User: Two phenylalanines sit close together on a helix of this target, a greasy patch that a binder could cover. The target is a STAS/SEC14 domain-containing protein from Cytophagales, possibly one domain of a longer chain, and the binder is a nanobody.

Target sequence: MPVTTINYRNKDIVLVDYTQCKTKEEMIDTIRLTAQVFKATPGKILTLSDFTGTFGSKEFMDESKKLSVEIFRAKTEKAAVIGITGVKKVLLKSFNAFSINKIPFETKEEALEYLVAE

Starting nanobody: EVQLVESGGGLVQPGGSLRLSCAASGRTFGVNVMGWYRQAPGKGRELVAGIDAGSGFTGYADSVKGRFTISRDNAKNTLYLQMNSLRPEDTAVYYCAFQLTDRSTPYPKDYIYWGQGTLVTVSS

Modelled complex:
């Protein structure tokens, strides 16, 4: 449900929607589902995550680091995020140092253009 | 509503240290990150450091990495910024910020509460 694949300008992009997650467990379930989709998808992946209204669980950060080492680092060509506002911006920068580099954008359209750009 | 009061600013020589405090009262449900911004005369407000309320994970602007440390004391509802090796370009009004998410609708929205600021002047 929260993880879908779209085609944008002839490139497939995995969309990860955290916006309806109300608990840290739902956040963790979503990133685990994302990892399953990455494992099942041939080749390297373009991905966009929407964190609007979320961020701030030790358990999610720990799981994200684990899955990044196991799966995302090897499988990701480019990663973009939206919904990272205010103070969260410096936290994202620090988190990227231990995981894949996720580039923040203000809008979904900007993020999609980045992902498909060569 | 969250009310934030900064303290600990003052005049210090280059190379010196200061510790800023931010006392929070009236905390509302949903605070997820806390941080420090600064605003130098004639410039925009700049994000300096942040700490995640749930995990304690921290992040810093490049200009202060290795010199500033953000921390908190949950029992006292207090946020700190330890500033070491201060430089003249660190001169600014420093603002504490508490960020929360309003989830009353299916479209979550972030809000930032600000203190009134505390002045730090780094000058010989």
């Amino acid at each position: 449900m929260p993880v879908t694949t779209i085609n944008y300008r002839n490139k497939d992009i995995v969309l990860v929607d955290y916006t309806q997650c109300k608990t840290k467990e739902e956040m963790i379930d979503t990133i685990r589902l994302t990892a399953q989709v990455f494992k099942a998808t041939p080749g390297k992946i373009l991905t966009l995550s929407d964190f609007t209204g979320t961020f701030g669980s030790k358990e999610f950060m720990d799981e994200s680091k684990k899955l990044s080492v196991e799966i995302f680092r090897a499988k990701t060509e480019k990663a973009a995020v939206i919904g990272i506002t205010g103070v969260k911006k410096v936290l994202l920068k620090s988190f990227n140092a231990f995981s894949i580099n996720k580039i923040p954008f203000e809008t979904k359209e900007e993020a999609l253009e980045y992902l498909v750009a060569e | 509503e969250v009310q934030l009061v900064e303290s600990g600013g003052g005049l210090v020589q280059p190379g010196g240290s200061l510790r800023l405090s931010c006392a929070a009262s009236g905390r509302t449900f949903g605070v997820n990150v806390m941080g420090w911004y600064r605003q130098a005369p004639g410039k925009g407000r700049e994000l300096v450091a942040g700490i995640d309320a749930g995990s304690g994970f921290t992040g810093y602007a490049d200009s202060v990495k290795g010199r500033f440390t953000i921390s908190r004391d949950n029992a006292k509802n207090t946020l700190y910024l330890q500033m070491n090796s201060l430089r003249p370009e660190d001169t600014a009004v420093y603002y504490c910020a508490f960020q929360l998410t309003d989830r009353s609708t299916p479209y979550p929205k972030d809000y930032i509460y600000w203190g009134q600021g505390t002045l730090v002047t780094v000058s010989s």

How does the nanobody meet that patch?

Reply: Through Phe57 in CDR2, which covers the target's Phe95 and Phe98 along with Met61 and Ser94. CDR3 works on the target's loops: Gln99 hydrogen-bonds to Thr85 and to the backbone of Thr85 and Val87, while Arg103 reaches the backbone of Cys21 and Gly53. At the edges, Asp110 pairs with Lys88 and Asp62 with Lys93. Residues are numbered straight along each chain, not by an antibody scheme. All structures here are computed, and every verdict on binding is a prediction drawn from the modelled interface, not a measurement.

User: Start with CDR2. What does S55G/G59I do?

Reply: This design is a far poorer predicted binder, so the template stays as it is. In the template, Ser55 rests against the target's Ser57 and Lys58, and Gly59 lies lightly along Val90, Leu91 and Ser94. With the edits, the model no longer settles on a docked arrangement. Isoleucine may be too bulky for the space glycine leaves, though the loss of Ser55 could also contribute.

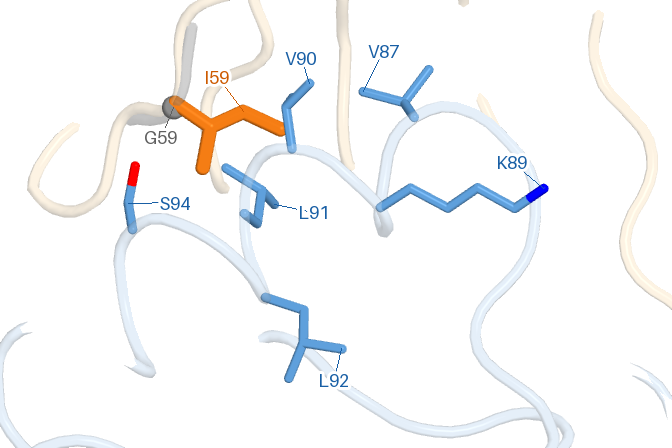
G59I beside the target's Val90, Leu91 and Ser94, with the old side chain in gray, the new one in orange and the target's residues in blue. Each close-up shows one of several predicted models, with close polar atoms joined by dashes; only those that persist from model to model count as bonds in the text.

User: And I51Q/D52E, also in CDR2?

Reply: It is predicted to be tolerated, with binding about the same, and the template is kept. Residue 51 grazes the target's Leu91 as either isoleucine or glutamine. Asp52 hydrogen-bonds to the backbone of the target's Gly56; Glu52 keeps that bond and also leans on Gly56 and Leu91. Keeping the acid probably preserves what matters here.

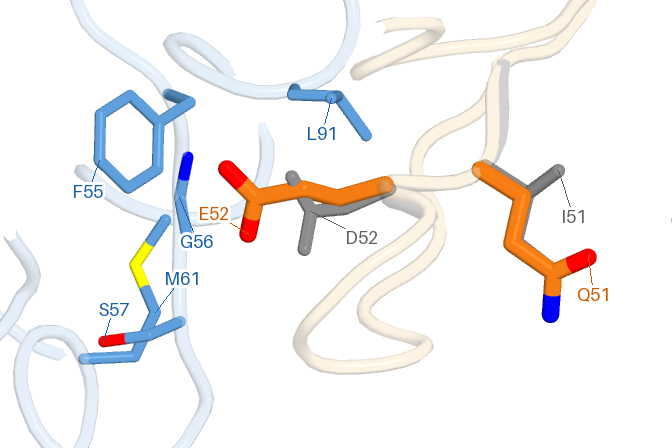
D52E and I51Q near the target's Gly56 and Leu91.

User: What about T58Q in CDR2 with A97Y at the start of CDR3?

Reply: The pair is predicted to impair binding severely, and neither edit is carried forward. Thr58 uses its backbone to hydrogen-bond with the target's Ser94, and Ala97 sits lightly by Val87. Neither contact can be placed reliably afterwards. Tyrosine's extra bulk next to Val87 is one plausible cause, but the two edits are not separated.

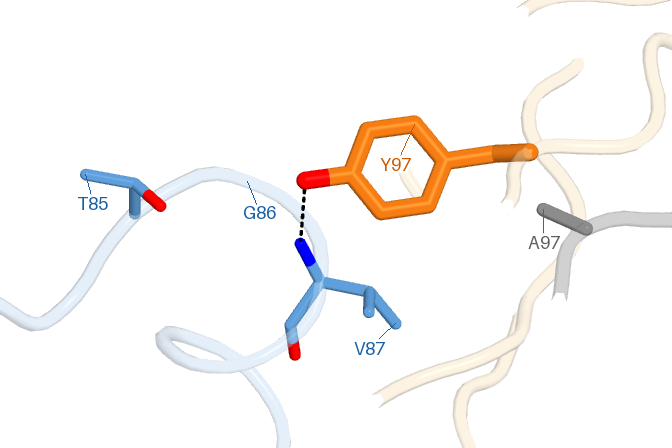
A97Y next to the target's Thr85, Gly86 and Val87.

User: G35S/G59Y puts side chains on two glycines, one in CDR1 and one in CDR2. The result?

Reply: The modelled interaction gets much weaker, and the template is unchanged. Gly35 lies close to the target's Val87, and Gly59 brushes Val90, Leu91 and Ser94. No trustworthy docking emerges for the edited design. Crowding is the likely problem, since both edits add bulk where the template has none, but the blame can't be divided between them.

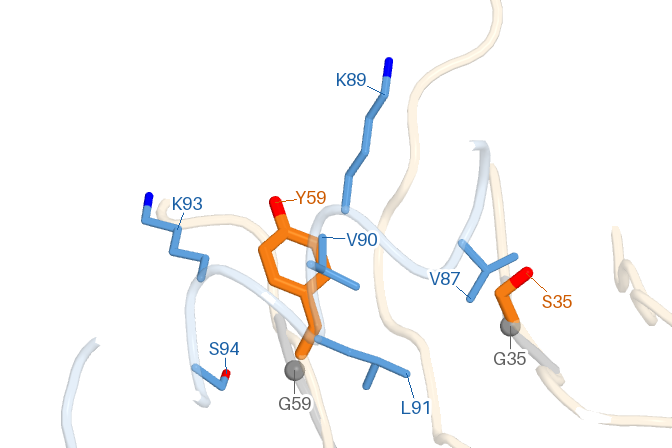
G59Y and G35S near the target's Val87, Val90, Leu91 and Ser94.

User: Now a single edit in CDR3, Q99H?

Reply: On its own, it is predicted to be highly damaging, so glutamine stays. The side chain of Gln99 hydrogen-bonds to the backbone of the target's Thr85 and Val87 and to Thr85 itself. Histidine is also polar, but its ring has a different shape and probably can't satisfy the same set of partners. The model finds no dependable replacement for those bonds.

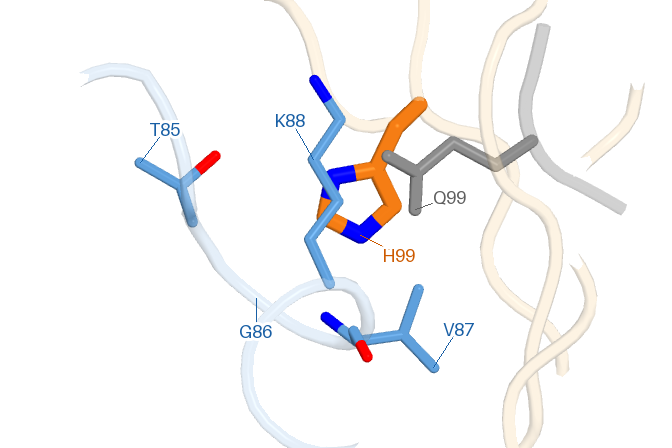
Q99H facing the target's Thr85, Gly86 and Val87.

User: D52R in CDR2 with I112V in CDR3?

Reply: This design is predicted to bind far worse than the template, which remains in place. Asp52 hydrogen-bonds to the backbone of the target's Gly56, while Ile112 only skims Gly86. Arginine is longer and reverses the charge, so it may be unable to stand in for the acid. I112V is a mild change by comparison, though it isn't tested alone.

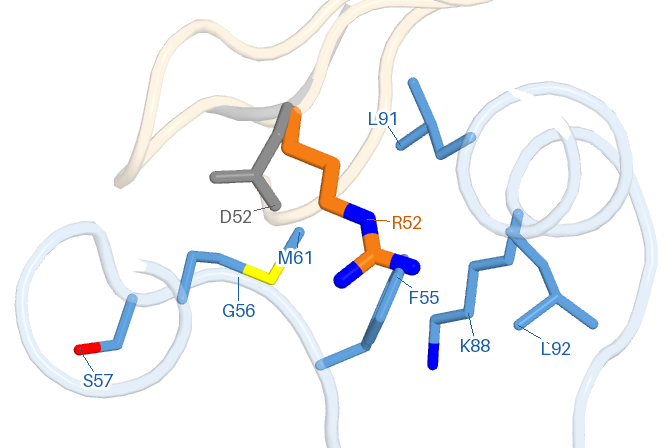
D52R near the target's Gly56, Ser57 and Leu91.

User: F29S in CDR1 with T101N in CDR3?

Reply: It is a better predicted binder, and both edits join the template. Residue 29 has no lasting contact with the target before or after. At 101, threonine rests against the target's Gly53; asparagine does too, and its side chain adds a hydrogen bond to Gly53's backbone. That new bond may explain the gain, but a contribution from F29S can't be excluded.

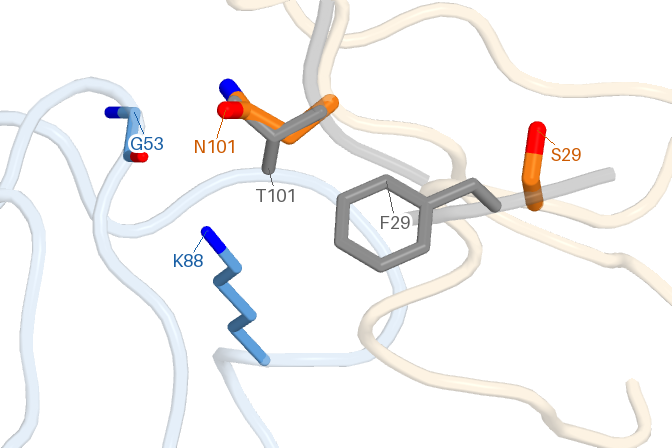
T101N and F29S, with the target's Gly53 and Lys88.

User: G50W in CDR2 and R103T in CDR3?

Reply: The pair is predicted to be very damaging, and the template doesn't change. Gly50 sits close to the target's Val87, Val90 and Leu91, and Arg103 hydrogen-bonds to the backbone of Cys21 and Gly53. The edited complex can't be modelled with any certainty. Tryptophan is probably too large for its spot, while threonine is too short to replace arginine's reach; either could be at fault.

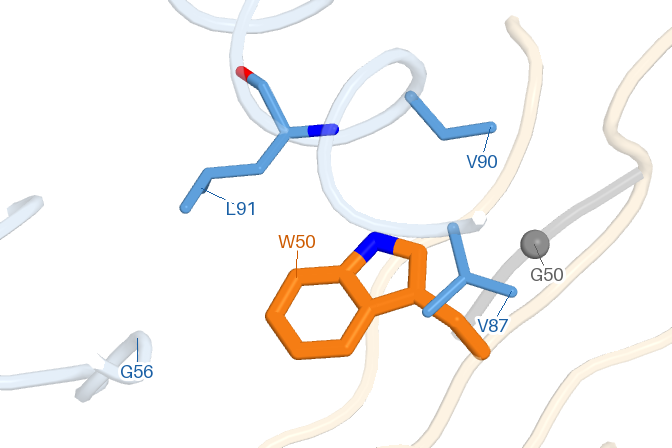
G50W against the target's Val87, Val90 and Leu91.

User: V33A, alone in CDR1?

Reply: This edit is predicted to improve binding and enters the template. Val33 touches the target's Val87, Lys88 and Leu91, whereas Ala33 keeps only Val87. Elsewhere, Asn32 gains contact with Phe55, while Leu47 lets go of Lys89 and Asn101 loses its hydrogen bond to Gly53's backbone. The contacts alone don't account for the gain; perhaps the smaller side chain lets the neighbouring surfaces fit better.

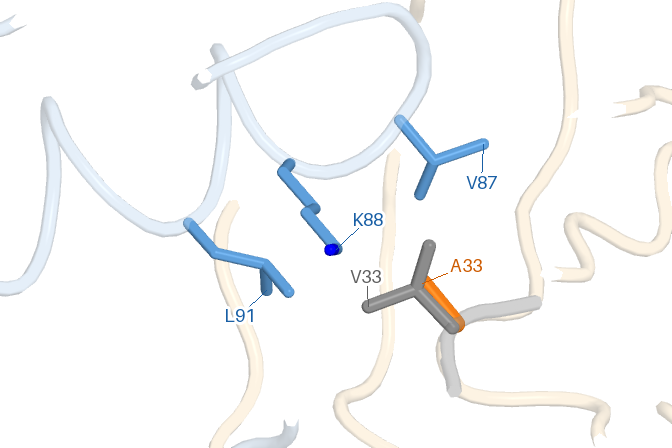
V33A beside the target's Val87, Lys88 and Leu91.

User: G50I, with nothing else altered?

Reply: The modelled interaction gets far weaker, and glycine is retained. Gly50 makes only light contact with the target's Val87, Val90 and Leu91. Isoleucine suits greasy neighbours in principle, yet no convincing pose survives. Size is therefore the likelier objection, and here no second edit confuses the picture.

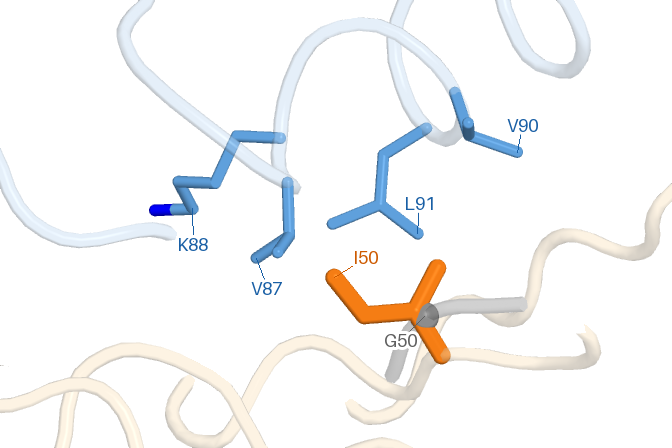
G50I near the target's Val87, Val90 and Leu91.

User: G30H in CDR1 with G59D in CDR2?

Reply: It is a much poorer predicted binder, so the template holds. Gly30 just meets the target's Phe55, and Gly59 lies near Val90, Leu91 and Ser94. Neither new side chain can be positioned with confidence. An acid facing Val90 and Leu91 seems a poor match, but histidine's added bulk may matter as well.

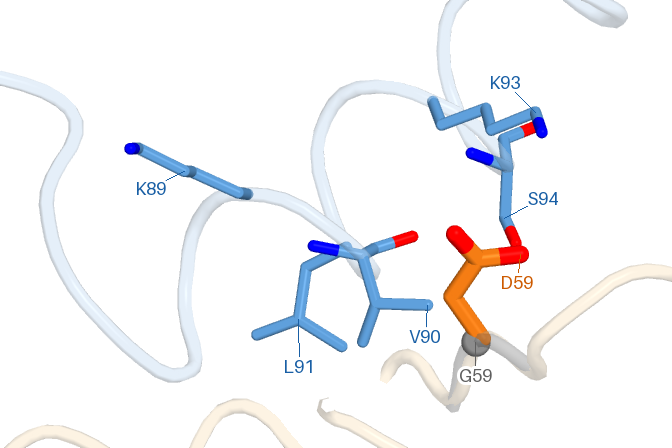
G59D near the target's Val90, Leu91 and Ser94.

User: A33V/R103E restores valine in CDR1 and reverses a charge in CDR3. How does it fare?

Reply: It is predicted to bind far worse, and both edits are left out. Val33 recovers its contacts with the target's Lys88 and Leu91. Arg103, however, hydrogen-bonds to the backbone of Thr19 and Gly53 in the current template, and Glu103 merely comes near Lys22. Gln99 and Asp110 also lose their hydrogen bonds to Thr85. The missing arginine bonds probably hurt, although restoring valine may add to the loss.

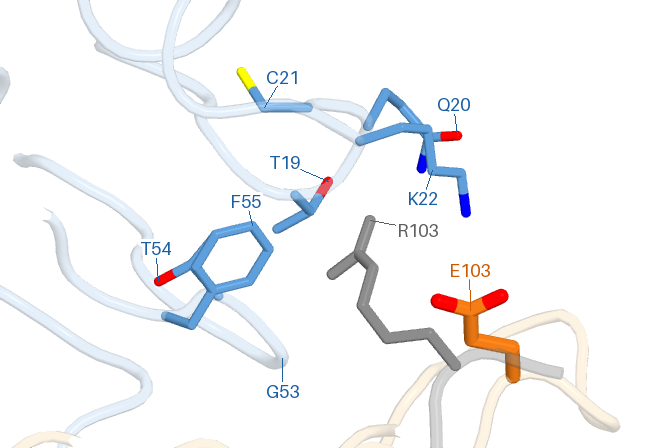
R103E near the target's Thr19, Lys22 and Gly53.

User: N32S in CDR1 with N101I in CDR3?

Reply: This combination is predicted to be advantageous, and both edits are carried forward. Asn32 rests on the target's Phe55 and Lys88; Ser32 stays against Phe55 and hydrogen-bonds to Lys88. Asn101 meets only Gly53, whereas Ile101 spreads over Gly53, Thr54 and Phe55. Pro108 also settles against Gly53. Isoleucine's greasy contact with Phe55 is a likely help, but the two edits share the credit.

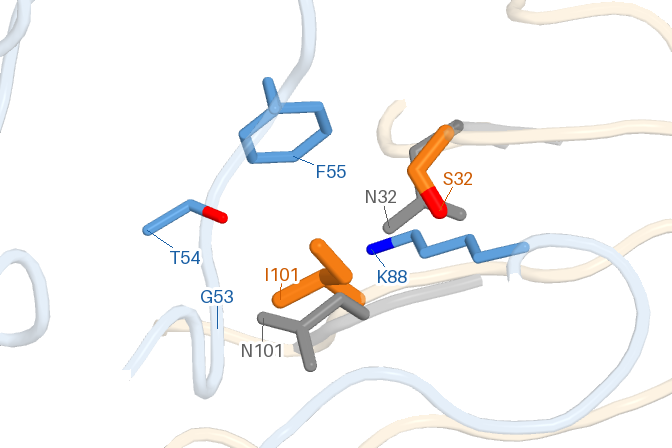
N101I and N32S near the target's Gly53, Thr54, Phe55 and Lys88.

User: D52F/F57V moves a phenylalanine within CDR2, in effect. What follows?

Reply: Binding is predicted to be heavily impaired, and the template stands. Phe57 covers the target's Met61, Leu91, Ser94, Phe95 and Phe98; Val57 keeps only Met61. Phe52 does gain contact with Gly56, Lys88 and Leu91, but Ser32 loses its bond to Lys88 and Tyr37 its contact with Val87. Valine is probably too small to cover the aromatic patch, though D52F may also do harm.

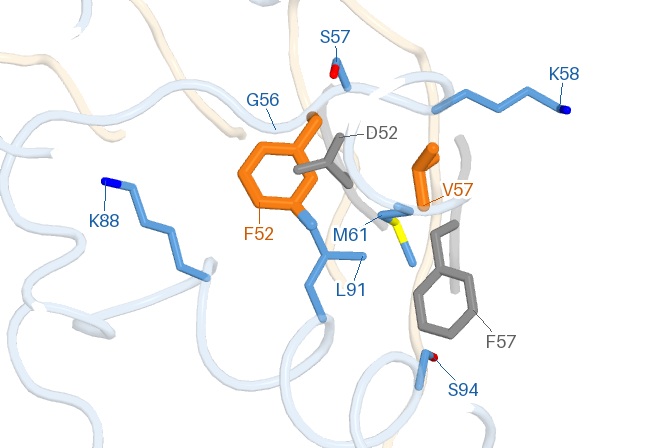
F57V and D52F near the target's Met61, Lys88, Leu91 and Ser94.

User: G50R, again a single edit?

Reply: It is predicted to be severely damaging, so Gly50 remains. The glycine lies close to the target's Val87, Val90 and Leu91, and once arginine replaces it the model has no reliable docking to offer. A long side chain probably can't be housed in such close quarters.

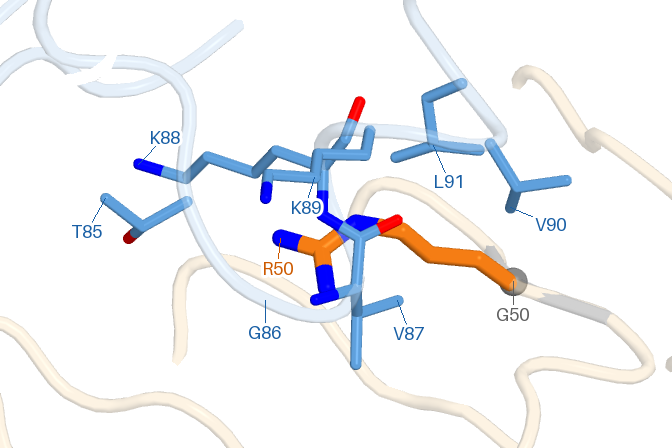
G50R near the target's Val87, Val90 and Leu91.

User: Q99E/I101P, both in CDR3?

Reply: The design is a far poorer predicted binder, and neither edit is kept. Glu99 still hydrogen-bonds to the backbone of the target's Val87 and touches Gly86, but it loses its bonds to Thr85. Pro101 holds on to Gly53 while giving up Thr54 and Phe55. Both losses fit a weaker interface, and their shares can't be told apart.

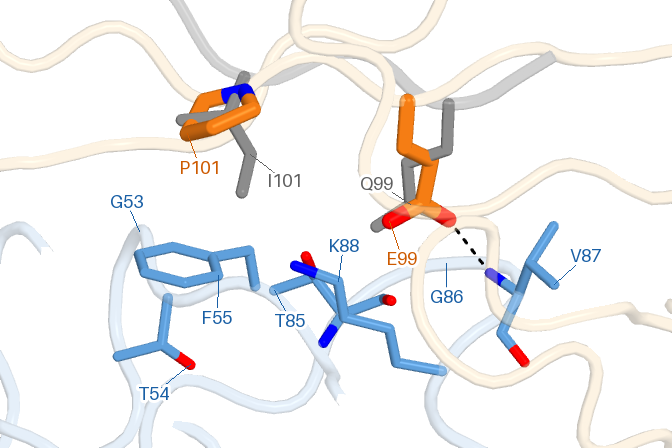
Q99E and I101P near the target's Gly53, Phe55, Thr85 and Val87.

User: And G50N/G59N, in CDR2?

Reply: The modelled interaction becomes far weaker, and the template is unaltered. Both glycines lie lightly over the target's Val90 and Leu91, with Gly50 also near Val87 and Gly59 near Ser94. The edited pair has no clear docked state. Asparagine is modest in size but still adds a polar side chain at two tight, largely greasy spots.

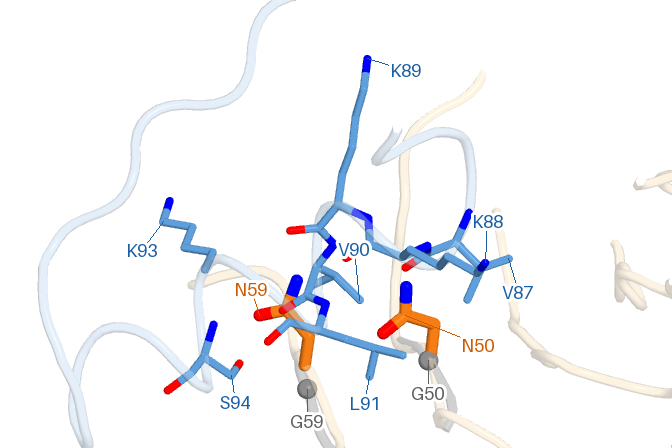
G59N and G50N near the target's Val87, Val90, Leu91 and Ser94.

User: Which design ends up best overall?

Reply: The template carrying F29S/N32S/V33A/T101I, which is predicted to bind far better than the starting nanobody.

Final nanobody: EVQLVESGGGLVQPGGSLRLSCAASGRTSGVSAMGWYRQAPGKGRELVAGIDAGSGFTGYADSVKGRFTISRDNAKNTLYLQMNSLRPEDTAVYYCAFQLIDRSTPYPKDYIYWGQGTLVTVSS

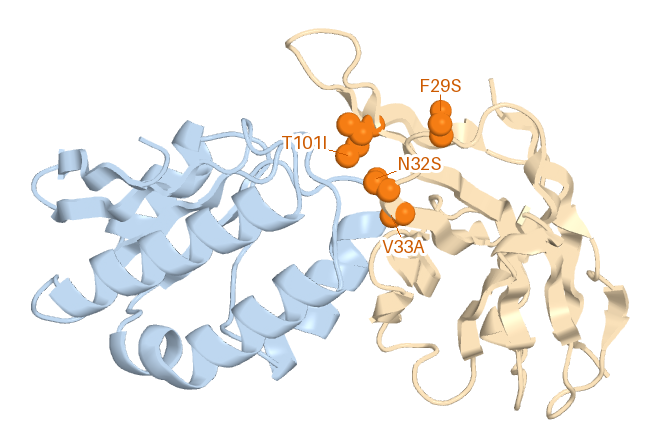
The whole final complex, with the target in pale blue, the binder in pale orange and the side chains that differ from the start as orange spheres.

User: So what does this target want from a binder?

Reply: The predictions favor a large aromatic at 57, over the target's Met61, Leu91, Phe95 and Phe98, though valine is tried there only alongside D52F. They favor glutamine at 99, bonded to Thr85 and Val87: histidine fails alone, and glutamate fails in company. Arginine at 103 looks valuable for reaching loop backbone, since threonine and glutamate both fail, each with a partner edit.

Small residues suit the tight places. Alanine beats valine at 33 when tested alone. Gly50 is best left bare, as isoleucine and arginine each fail there alone. Gly59 looks similar, but every edit there has a companion. At 101, isoleucine against Phe55 is favored, with the credit shared with N32S. At 52, an acid seems the safe choice: glutamate is tolerated, while arginine and phenylalanine appear only in failing pairs.

Asp62 and Asp110 pair with the target's Lys93 and Lys88, so keeping those acids is sensible, though neither is tested. Above all, avoid bulk at Gly50 and the loss of Gln99's hydrogen bonds.